Side-chain swaps in a minibinder against a RES domain protein

The target was a RES domain-containing protein from Pseudomonadota.

Target sequence: MGRLLDCTMLWAENICYAGSGARSEENRASGFRPAFCDSATGVVYASCFADGRPAPFHLLDGLPDELVVARAPGGRVCAVKPSVVSGFVRERRFFTRDQAAAWMSEPALH

Starting binder, the first template: SPIKIKIKLESINGEIVVFEIEIKSEYQIEELIYLLEGPKVKYIDIENFKKLIEVTKNKELKSKLKKLLKVIEAQQQ

Here is the predicted structure of the unmutated complex.
């Protein structure tokens, strides 16, 4: 199994992809919404706050308990299974961050 | 010019990850707040964090940042 996706590593991804089109701030106007895919099941989950409201950026709090590996005091989700990959949904299709960045960089075809 | 803040975080795997972030928008302030409420912060640039608070115009975000500063200062003392 790969490394756990935790809050620290998720934020590192956001910094790493800055300027690429693979941050929610950069691609929201193009119809992307932050999401996760469990590669073990193929199930896609929107990035949501703990109460189920859609979140404007990637956070782990809305993921179902069966994916959760660790919580902070106060109940915040800190880490999820290594099969969980961050990305985006656009037009009901899941894009990894690399796929979203590639999509955003292609002129005139989208 | 944008505020740059150096941060050291510890992952659940025990790794220390070091960032220098540029805060350019309220979106990034909200994102920073959610980050700092989750993982254990090993180090954050207190002086530039205070500068961020000073220049933040949104009252709700400013208030949240002030609360975080108190927690961070208690942890880093």
């Amino acid at each position: 199994m790969g490394r756990l996706l935790d809050c620290t590593m998720l934020w590192a991804e956001n910094i790493c992809y800055a300027g690429s089109g693979a941050r929610s701030e950069e691609n929201r106007a193009s119809g992307f919404r932050p999401a996760f895919c469990d590669s073990a099941t193929g199930v896609v989950y929107a990035s949501c706050f703990a109460d189920g409201r859609p979140a404007p950026f990637h956070l782990l709090d809305g993921l179902p308990d069966e994916l959760v590996v660790a919580r902070a005091p106060g109940g915040r989700v800190c880490a999820v299974k290594p099969s969980v990959v961050s990305g985006f949904v656009r037009e009901r299709r899941f894009f990894t961050r690399d796929q979203a960045a590639a999509w955003m960089s292609e002129p005139a075809l989208h | 010019s944008p505020i740059k803040i150096k941060i050291k975080l510890e992952s659940i795997n025990g790794e220390i990850v070091v960032f220098e972030i540029e805060i350019k928008s309220e979106y990034q302030i909200e994102e920073l707040i959610y980050l700092l409420e989750g993982p254990k912060v090993k180090y954050i640039d207190i002086e530039n964090f205070k500068k961020l608070i000073e220049v933040t115009k949104n009252k709700e975000l400013k208030s949240k940042l002030k609360k975080l500063l108190k927690v961070i200062e208690a942890q880093q003392q």

All structures and outcomes here were computed, and none was measured experimentally.

1. Binder Val17 to Ser was paired with Ile21 to Val. These strand residues had touched target Thr8 and target Trp11 and Ile15, respectively. Predicted affinity held level, and the template stayed. Val21 kept both partners while Ser17 only grazed Thr8, suggesting some tolerance for smaller side chains.

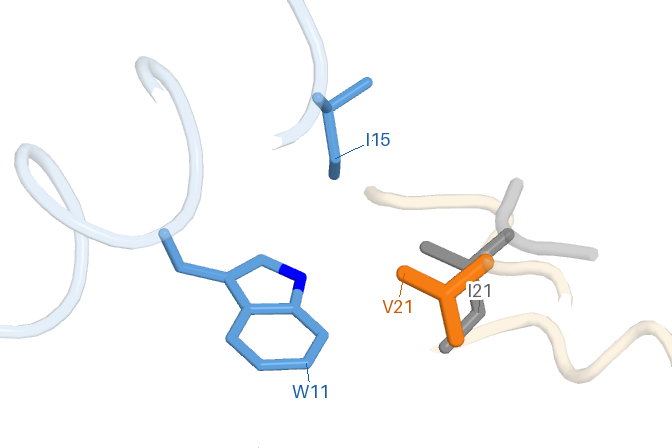
Binder Ile21 to Val, with the old side chain gray, the new one orange, and target Trp11 and Ile15 blue. Each close-up shows one of several predicted models, with close polar atoms joined by dashes; the discussion ignores those that don't recur across predictions.

2. Pro39 to Ala changed a binder loop residue resting on target Cys7. The modelled interface improved greatly, and this mutant became the template. Ala39 scarcely reached the target, but binder Asn13, Glu15 and Val17 gained contacts with target Leu4, Met9 and Ala12, while some other strand contacts disappeared. Removing the rigid proline may have let the binder settle differently.

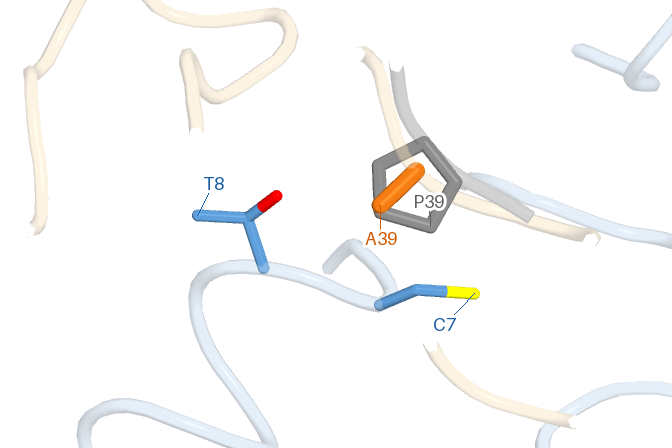
Pro39 to Ala, beside target Cys7 and Thr8.

3. Ser11 to Tyr enlarged a strand residue touching target Thr8 and Met9. Predicted affinity fell sharply. Tyr11 reached target Arg3, Leu4, Asp6 and Met9, but binder Ile12 lost its packing against target Asp6 and Ala79. The ring probably displaced the adjoining loop.

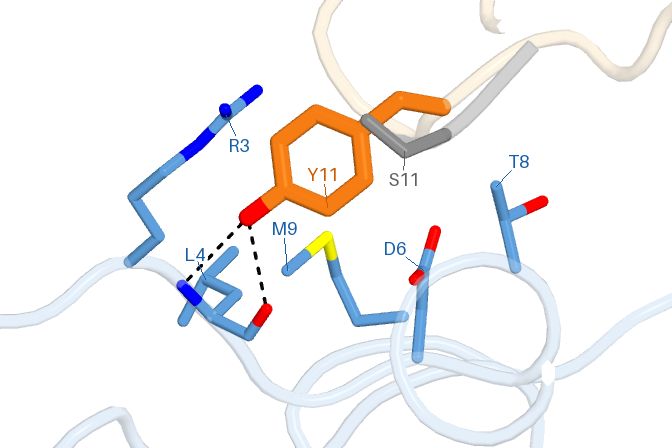
Ser11 to Tyr, with target Arg3, Leu4, Asp6, Thr8 and Met9.

4. Gly38 to Val came with Val41 to Ile. Helical Gly38 had skimmed target Cys7, Ala72, Arg76 and Cys78; loop residue Val41 had no lasting contact. The mutant was predicted to bind better and became the template. Val38 and binder Tyr34 now lay against Cys7, and Tyr34 hydrogen-bonded to the target Leu60 backbone. Ile41 made no steady contact either, though neither swap was tested alone.

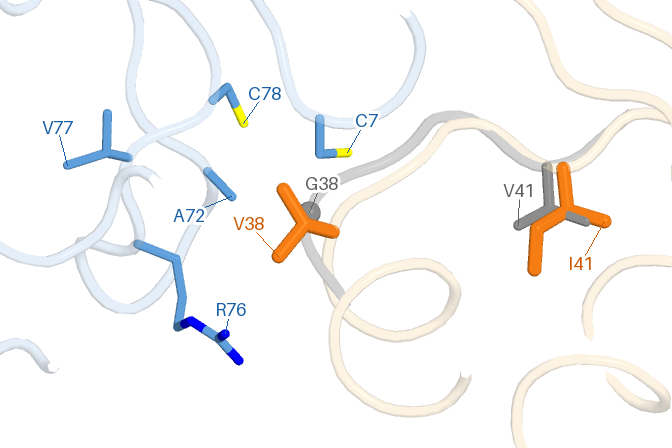
Gly38 to Val and Val41 to Ile, with target Cys7, Arg76 and Cys78.

5. Val38 to Glu put a charge on the helix position touching target Cys7. The modelled interface deteriorated badly. Glu38 formed a salt bridge with target Arg76 but left Cys7 and sat near target Asp61. Repulsion and lost nonpolar packing probably outweighed the new bridge.

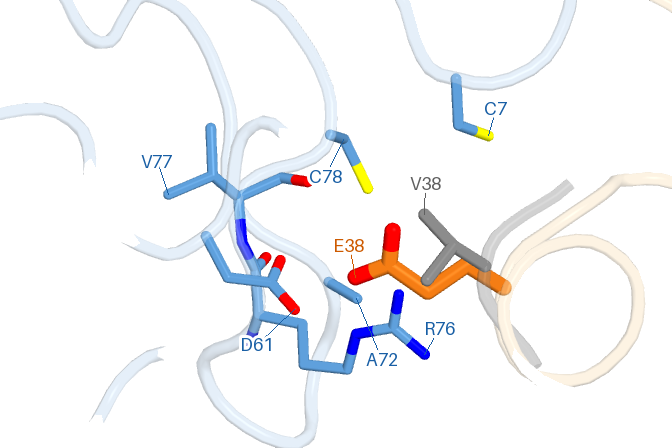
Val38 to Glu, near target Cys7, Asp61 and Arg76.

6. Ile12 to Val and Val38 to Ala trimmed two side chains. Loop residue Ile12 had touched target Leu4, Asp6 and Ala79, and Val38 target Cys7. Predicted affinity fell. Both replacements kept those partners, and Ala38 added target Arg76, but binder Leu35 lost Cys7. Looser packing at either site could have been responsible.

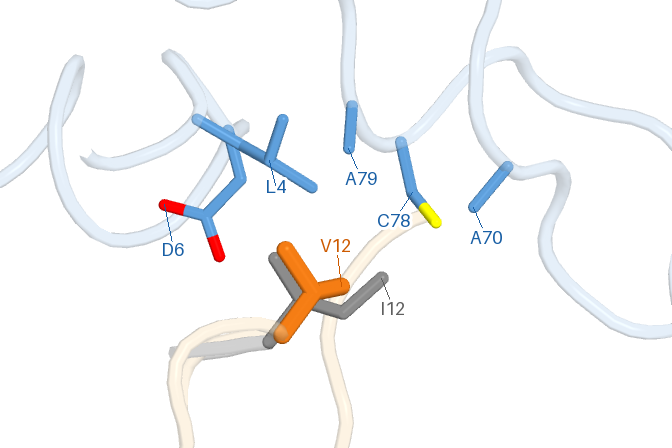
Ile12 to Val, beside target Leu4, Asp6 and Ala79.

7. Tyr27 to Lys replaced a helix residue that lay against target Glu25, Pro56 and Phe57 and hydrogen-bonded to the backbones of the first two. This mutant was predicted to bind worse. Lys27 retained only Pro56, apparently replacing neither the ring's broad surface nor its hydrogen bonds.

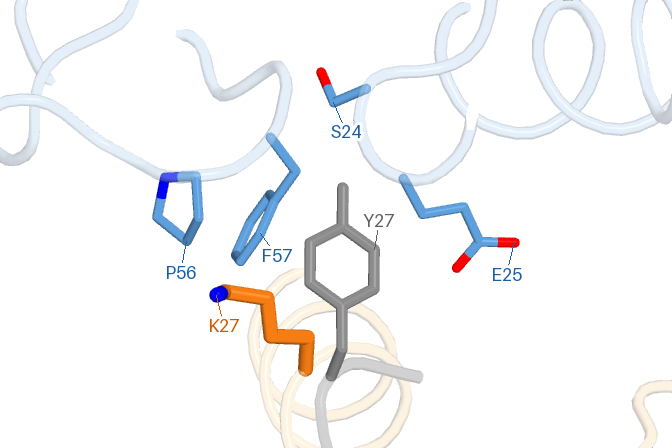
Tyr27 to Lys, with target Glu25, Pro56 and Phe57.

8. Ile12 to Glu altered the loop residue that touched target Leu4, Asp6 and Ala79 and hydrogen-bonded through its backbone to Asp6. Predicted affinity rose, and the swap entered the template. Glu12 kept that bond and exchanged Leu4 for target Cys78, while binder Phe19 gained target Thr8 and Ala12. No salt bridge appeared, so fit may have mattered more than charge.

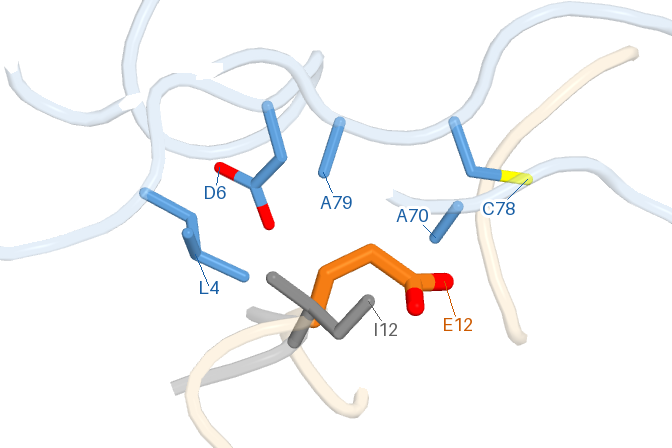
Ile12 to Glu, among target Leu4, Asp6, Cys78 and Ala79.

9. Glu12 to Asp and Glu31 to Asp shortened two acids. Glu12 had touched target Asp6, Cys78 and Ala79; helical Glu31 had touched target Trp11 and Phe57 and formed a salt bridge with target Arg23. Predicted affinity fell steeply. The binder could not be placed reliably, leaving no contacts to explain the loss.

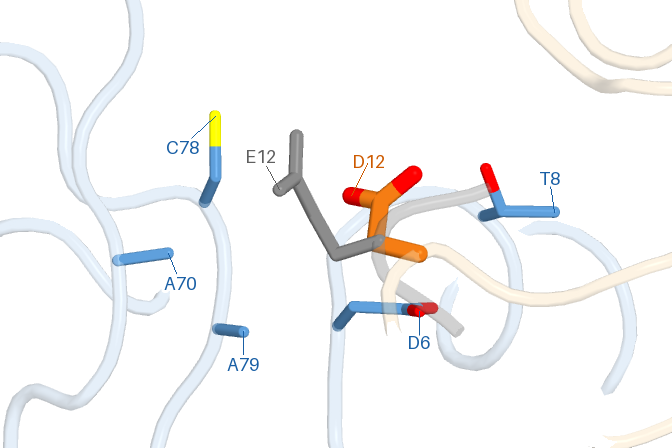
Glu12 to Asp, with target Asp6, Cys78 and Ala79.

10. Glu12 to Gly accompanied Tyr27 to Arg. Glu12 had rested on target Asp6, Cys78 and Ala79, and Tyr27 on target Ser24, Glu25, Pro56 and Phe57. The modelled interface deteriorated. Gly12 kept only the backbone bond to Asp6, and Arg27 only contact with Glu25 and Pro56, so both sites plausibly contributed.

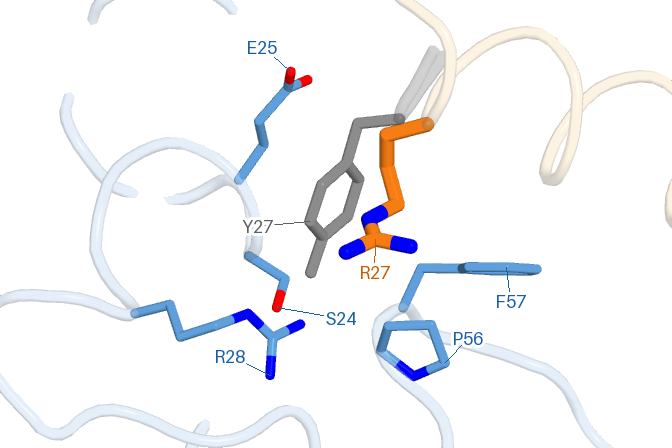
Tyr27 to Arg, near target Ser24, Glu25, Pro56 and Phe57.

11. Ser11 to Glu and Glu12 to Arg changed neighbors, the first touching target Thr8, the second target Asp6, Cys78 and Ala79. The pair was predicted to bind worse. Glu11 formed a salt bridge with target Arg3, but Arg12 lost the Asp6 bond and binder Asn13 let go of target Arg3 and Leu4. The loop seemed to have lifted away.

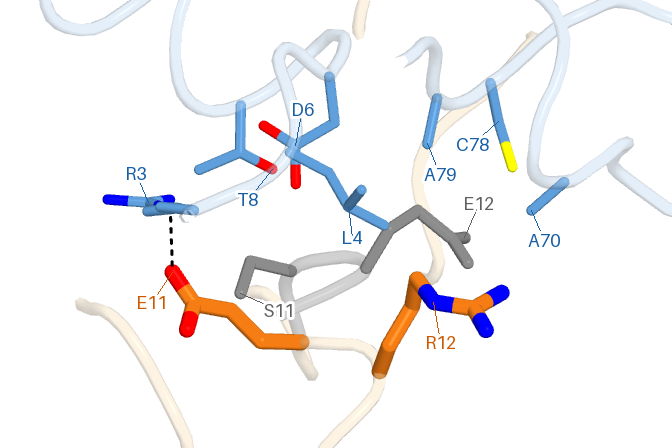
Ser11 to Glu and Glu12 to Arg, with target Arg3, Leu4, Asp6 and Thr8.

12. Glu30 to Gln neutralized a helix residue lying against target Phe57. Predicted affinity was essentially unchanged, and the template was retained. Gln30 made the same contact, which apparently needed no charge.

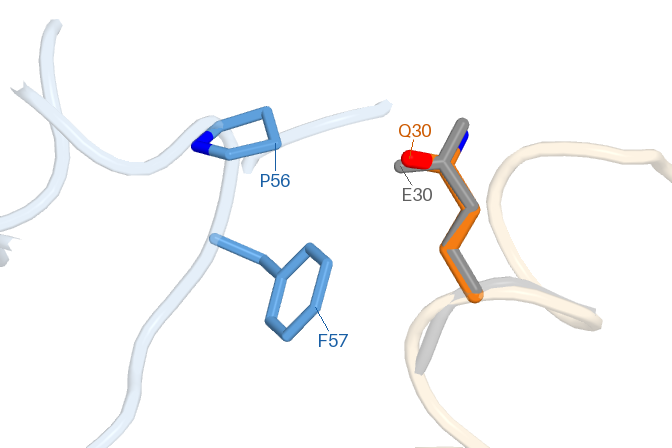
Glu30 to Gln, beside target Pro56 and Phe57.

13. Tyr27 to Gln removed the ring touching target Ser24, Glu25, Pro56 and Phe57. The mutant was predicted to bind about equally well and was not carried forward. Gln27 kept Glu25 and Phe57 and hydrogen-bonded to target Ser24 and Arg28, which probably compensated for the ring.

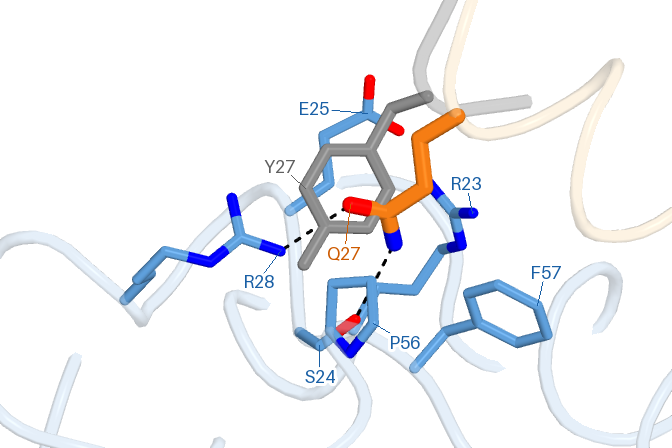
Tyr27 to Gln, among target Ser24, Glu25, Arg28 and Phe57.

14. Glu31 to Arg reversed a charge that paired with target Arg23 alongside target Trp11 and Phe57. The modelled interface was about as good as before, so the template stood. Arg31 lost the salt bridge but kept both aromatic partners and added target Asn14. Length may have counted for more than charge.

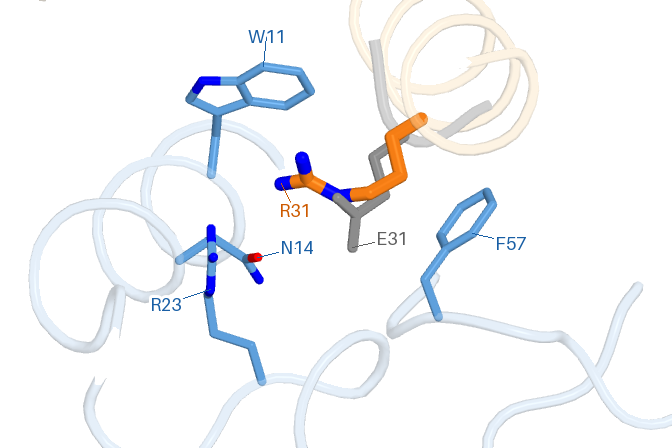
Glu31 to Arg, with target Trp11, Asn14, Arg23 and Phe57.

15. Val17 to Leu was combined with Glu31 to Ile. Val17 had grazed target Thr8, while Glu31 had engaged target Trp11, Arg23 and Phe57. A large fall in predicted affinity followed. Leu17 met Thr8 more fully and Ile31 kept the aromatics, but the salt bridge vanished, as did hydrogen bonds from binder Ser25 and Tyr27. Branched Ile31 may have shifted the helix, though Leu17 could not be excluded.

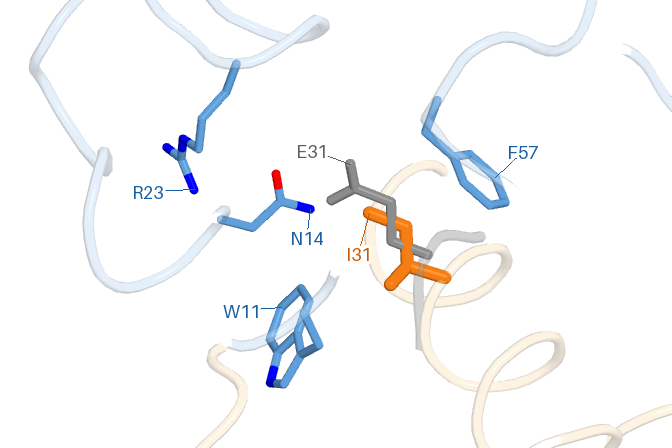
Glu31 to Ile, near target Trp11, Arg23 and Phe57.

16. Phe19 to Asn and Tyr27 to Val replaced two aromatics. Strand residue Phe19 had covered target Thr8, Trp11, Ala12 and Ile15, and Tyr27 target Ser24, Glu25, Pro56 and Phe57. The modelled interface deteriorated severely. Asn19 reached only Ile15, and Val27 only Glu25 and Phe57, without a hydrogen bond. The combined loss of buried surface was the likely cause.

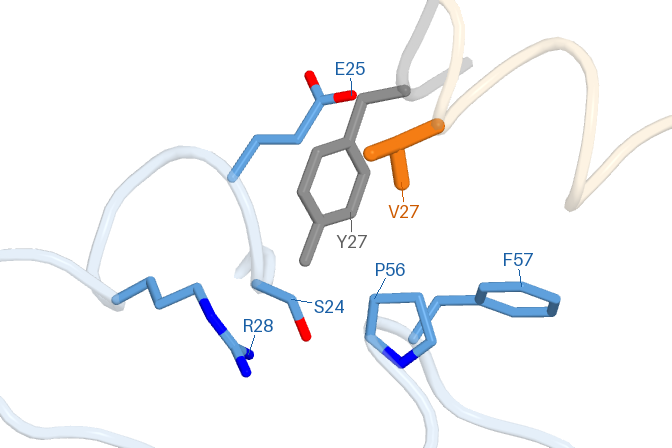
Tyr27 to Val, with target Ser24, Glu25, Pro56 and Phe57.

17. Glu37 to Trp replaced the helix residue forming a salt bridge with target Arg76. This mutant was predicted to bind much worse. Trp37 merely brushed Arg76, and binder Tyr34 and Val38 lost target Cys7 and Cys78, respectively. The charge pair had probably anchored this end of the helix.

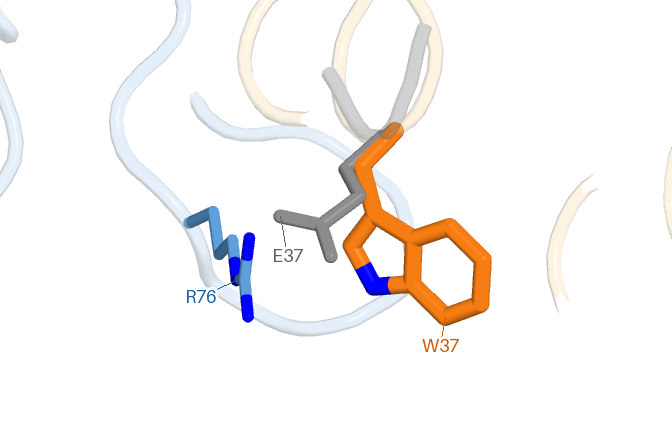
Glu37 to Trp, beside target Arg76.

18. Asn13 to Ser was made with Tyr27 to Arg. Loop residue Asn13 had touched target Arg3 and Leu4, bonding to the Leu4 backbone; Tyr27 had covered target Ser24, Glu25, Pro56 and Phe57. Predicted affinity fell greatly. No trustworthy binding arrangement emerged, so contacts could not show what either swap did.

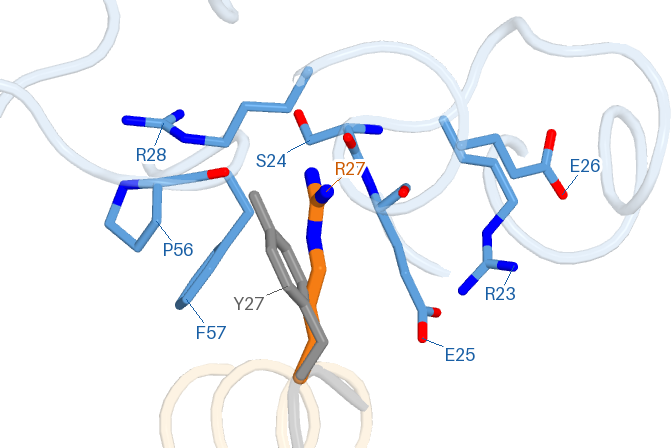
Tyr27 to Arg, overlaid on the template's pose, with target Glu25, Arg28, Pro56 and Phe57.

The best design was mutant 8, carrying Ile12 to Glu, Gly38 to Val, Pro39 to Ala and Val41 to Ile. It was predicted to bind far better than the start, with a confidently modelled interface.

Final sequence: SPIKIKIKLESENGEIVVFEIEIKSEYQIEELIYLLEVAKIKYIDIENFKKLIEVTKNKELKSKLKKLLKVIEAQQQ

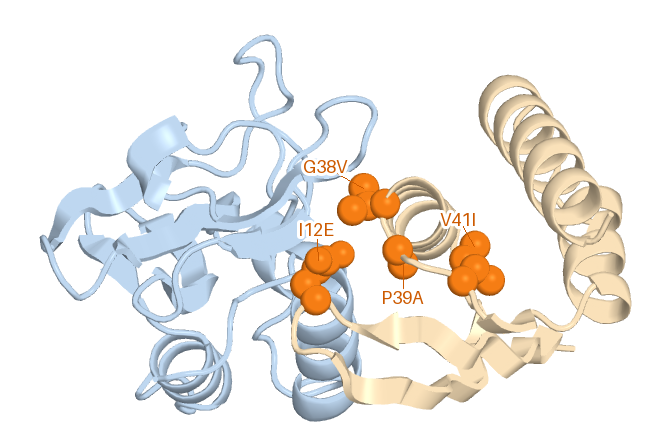
The final complex, with the target pale blue, the binder pale orange and the swapped side chains as orange spheres.

The predictions favored nonpolar cover for target Trp11 from binder Phe19, Ile21, Leu32 and Leu35, and for target Cys7 from binder Tyr34, Leu35 and Val38, followed by Ala rather than Pro at 39. In the binder's strand and loop, they favored a small residue at 11, Glu at 12, and hydrogen bonds from Glu12 and Asn13 to target Asp6 and Leu4. Along the binder helix, they preferred Tyr or Gln at 27, a long side chain at 31 against target Trp11 and Phe57, and an acid at 37 facing target Arg76.

Single swaps argued against bulky aromatics at binder positions 11 and 37, Lys at 27, and an acid at 38 near target Asp61. Paired swaps cautioned, less directly, against shrinking binder residues 12, 13, 19 or 31. New contacts were not favored when they appeared to unseat the loop or the helix.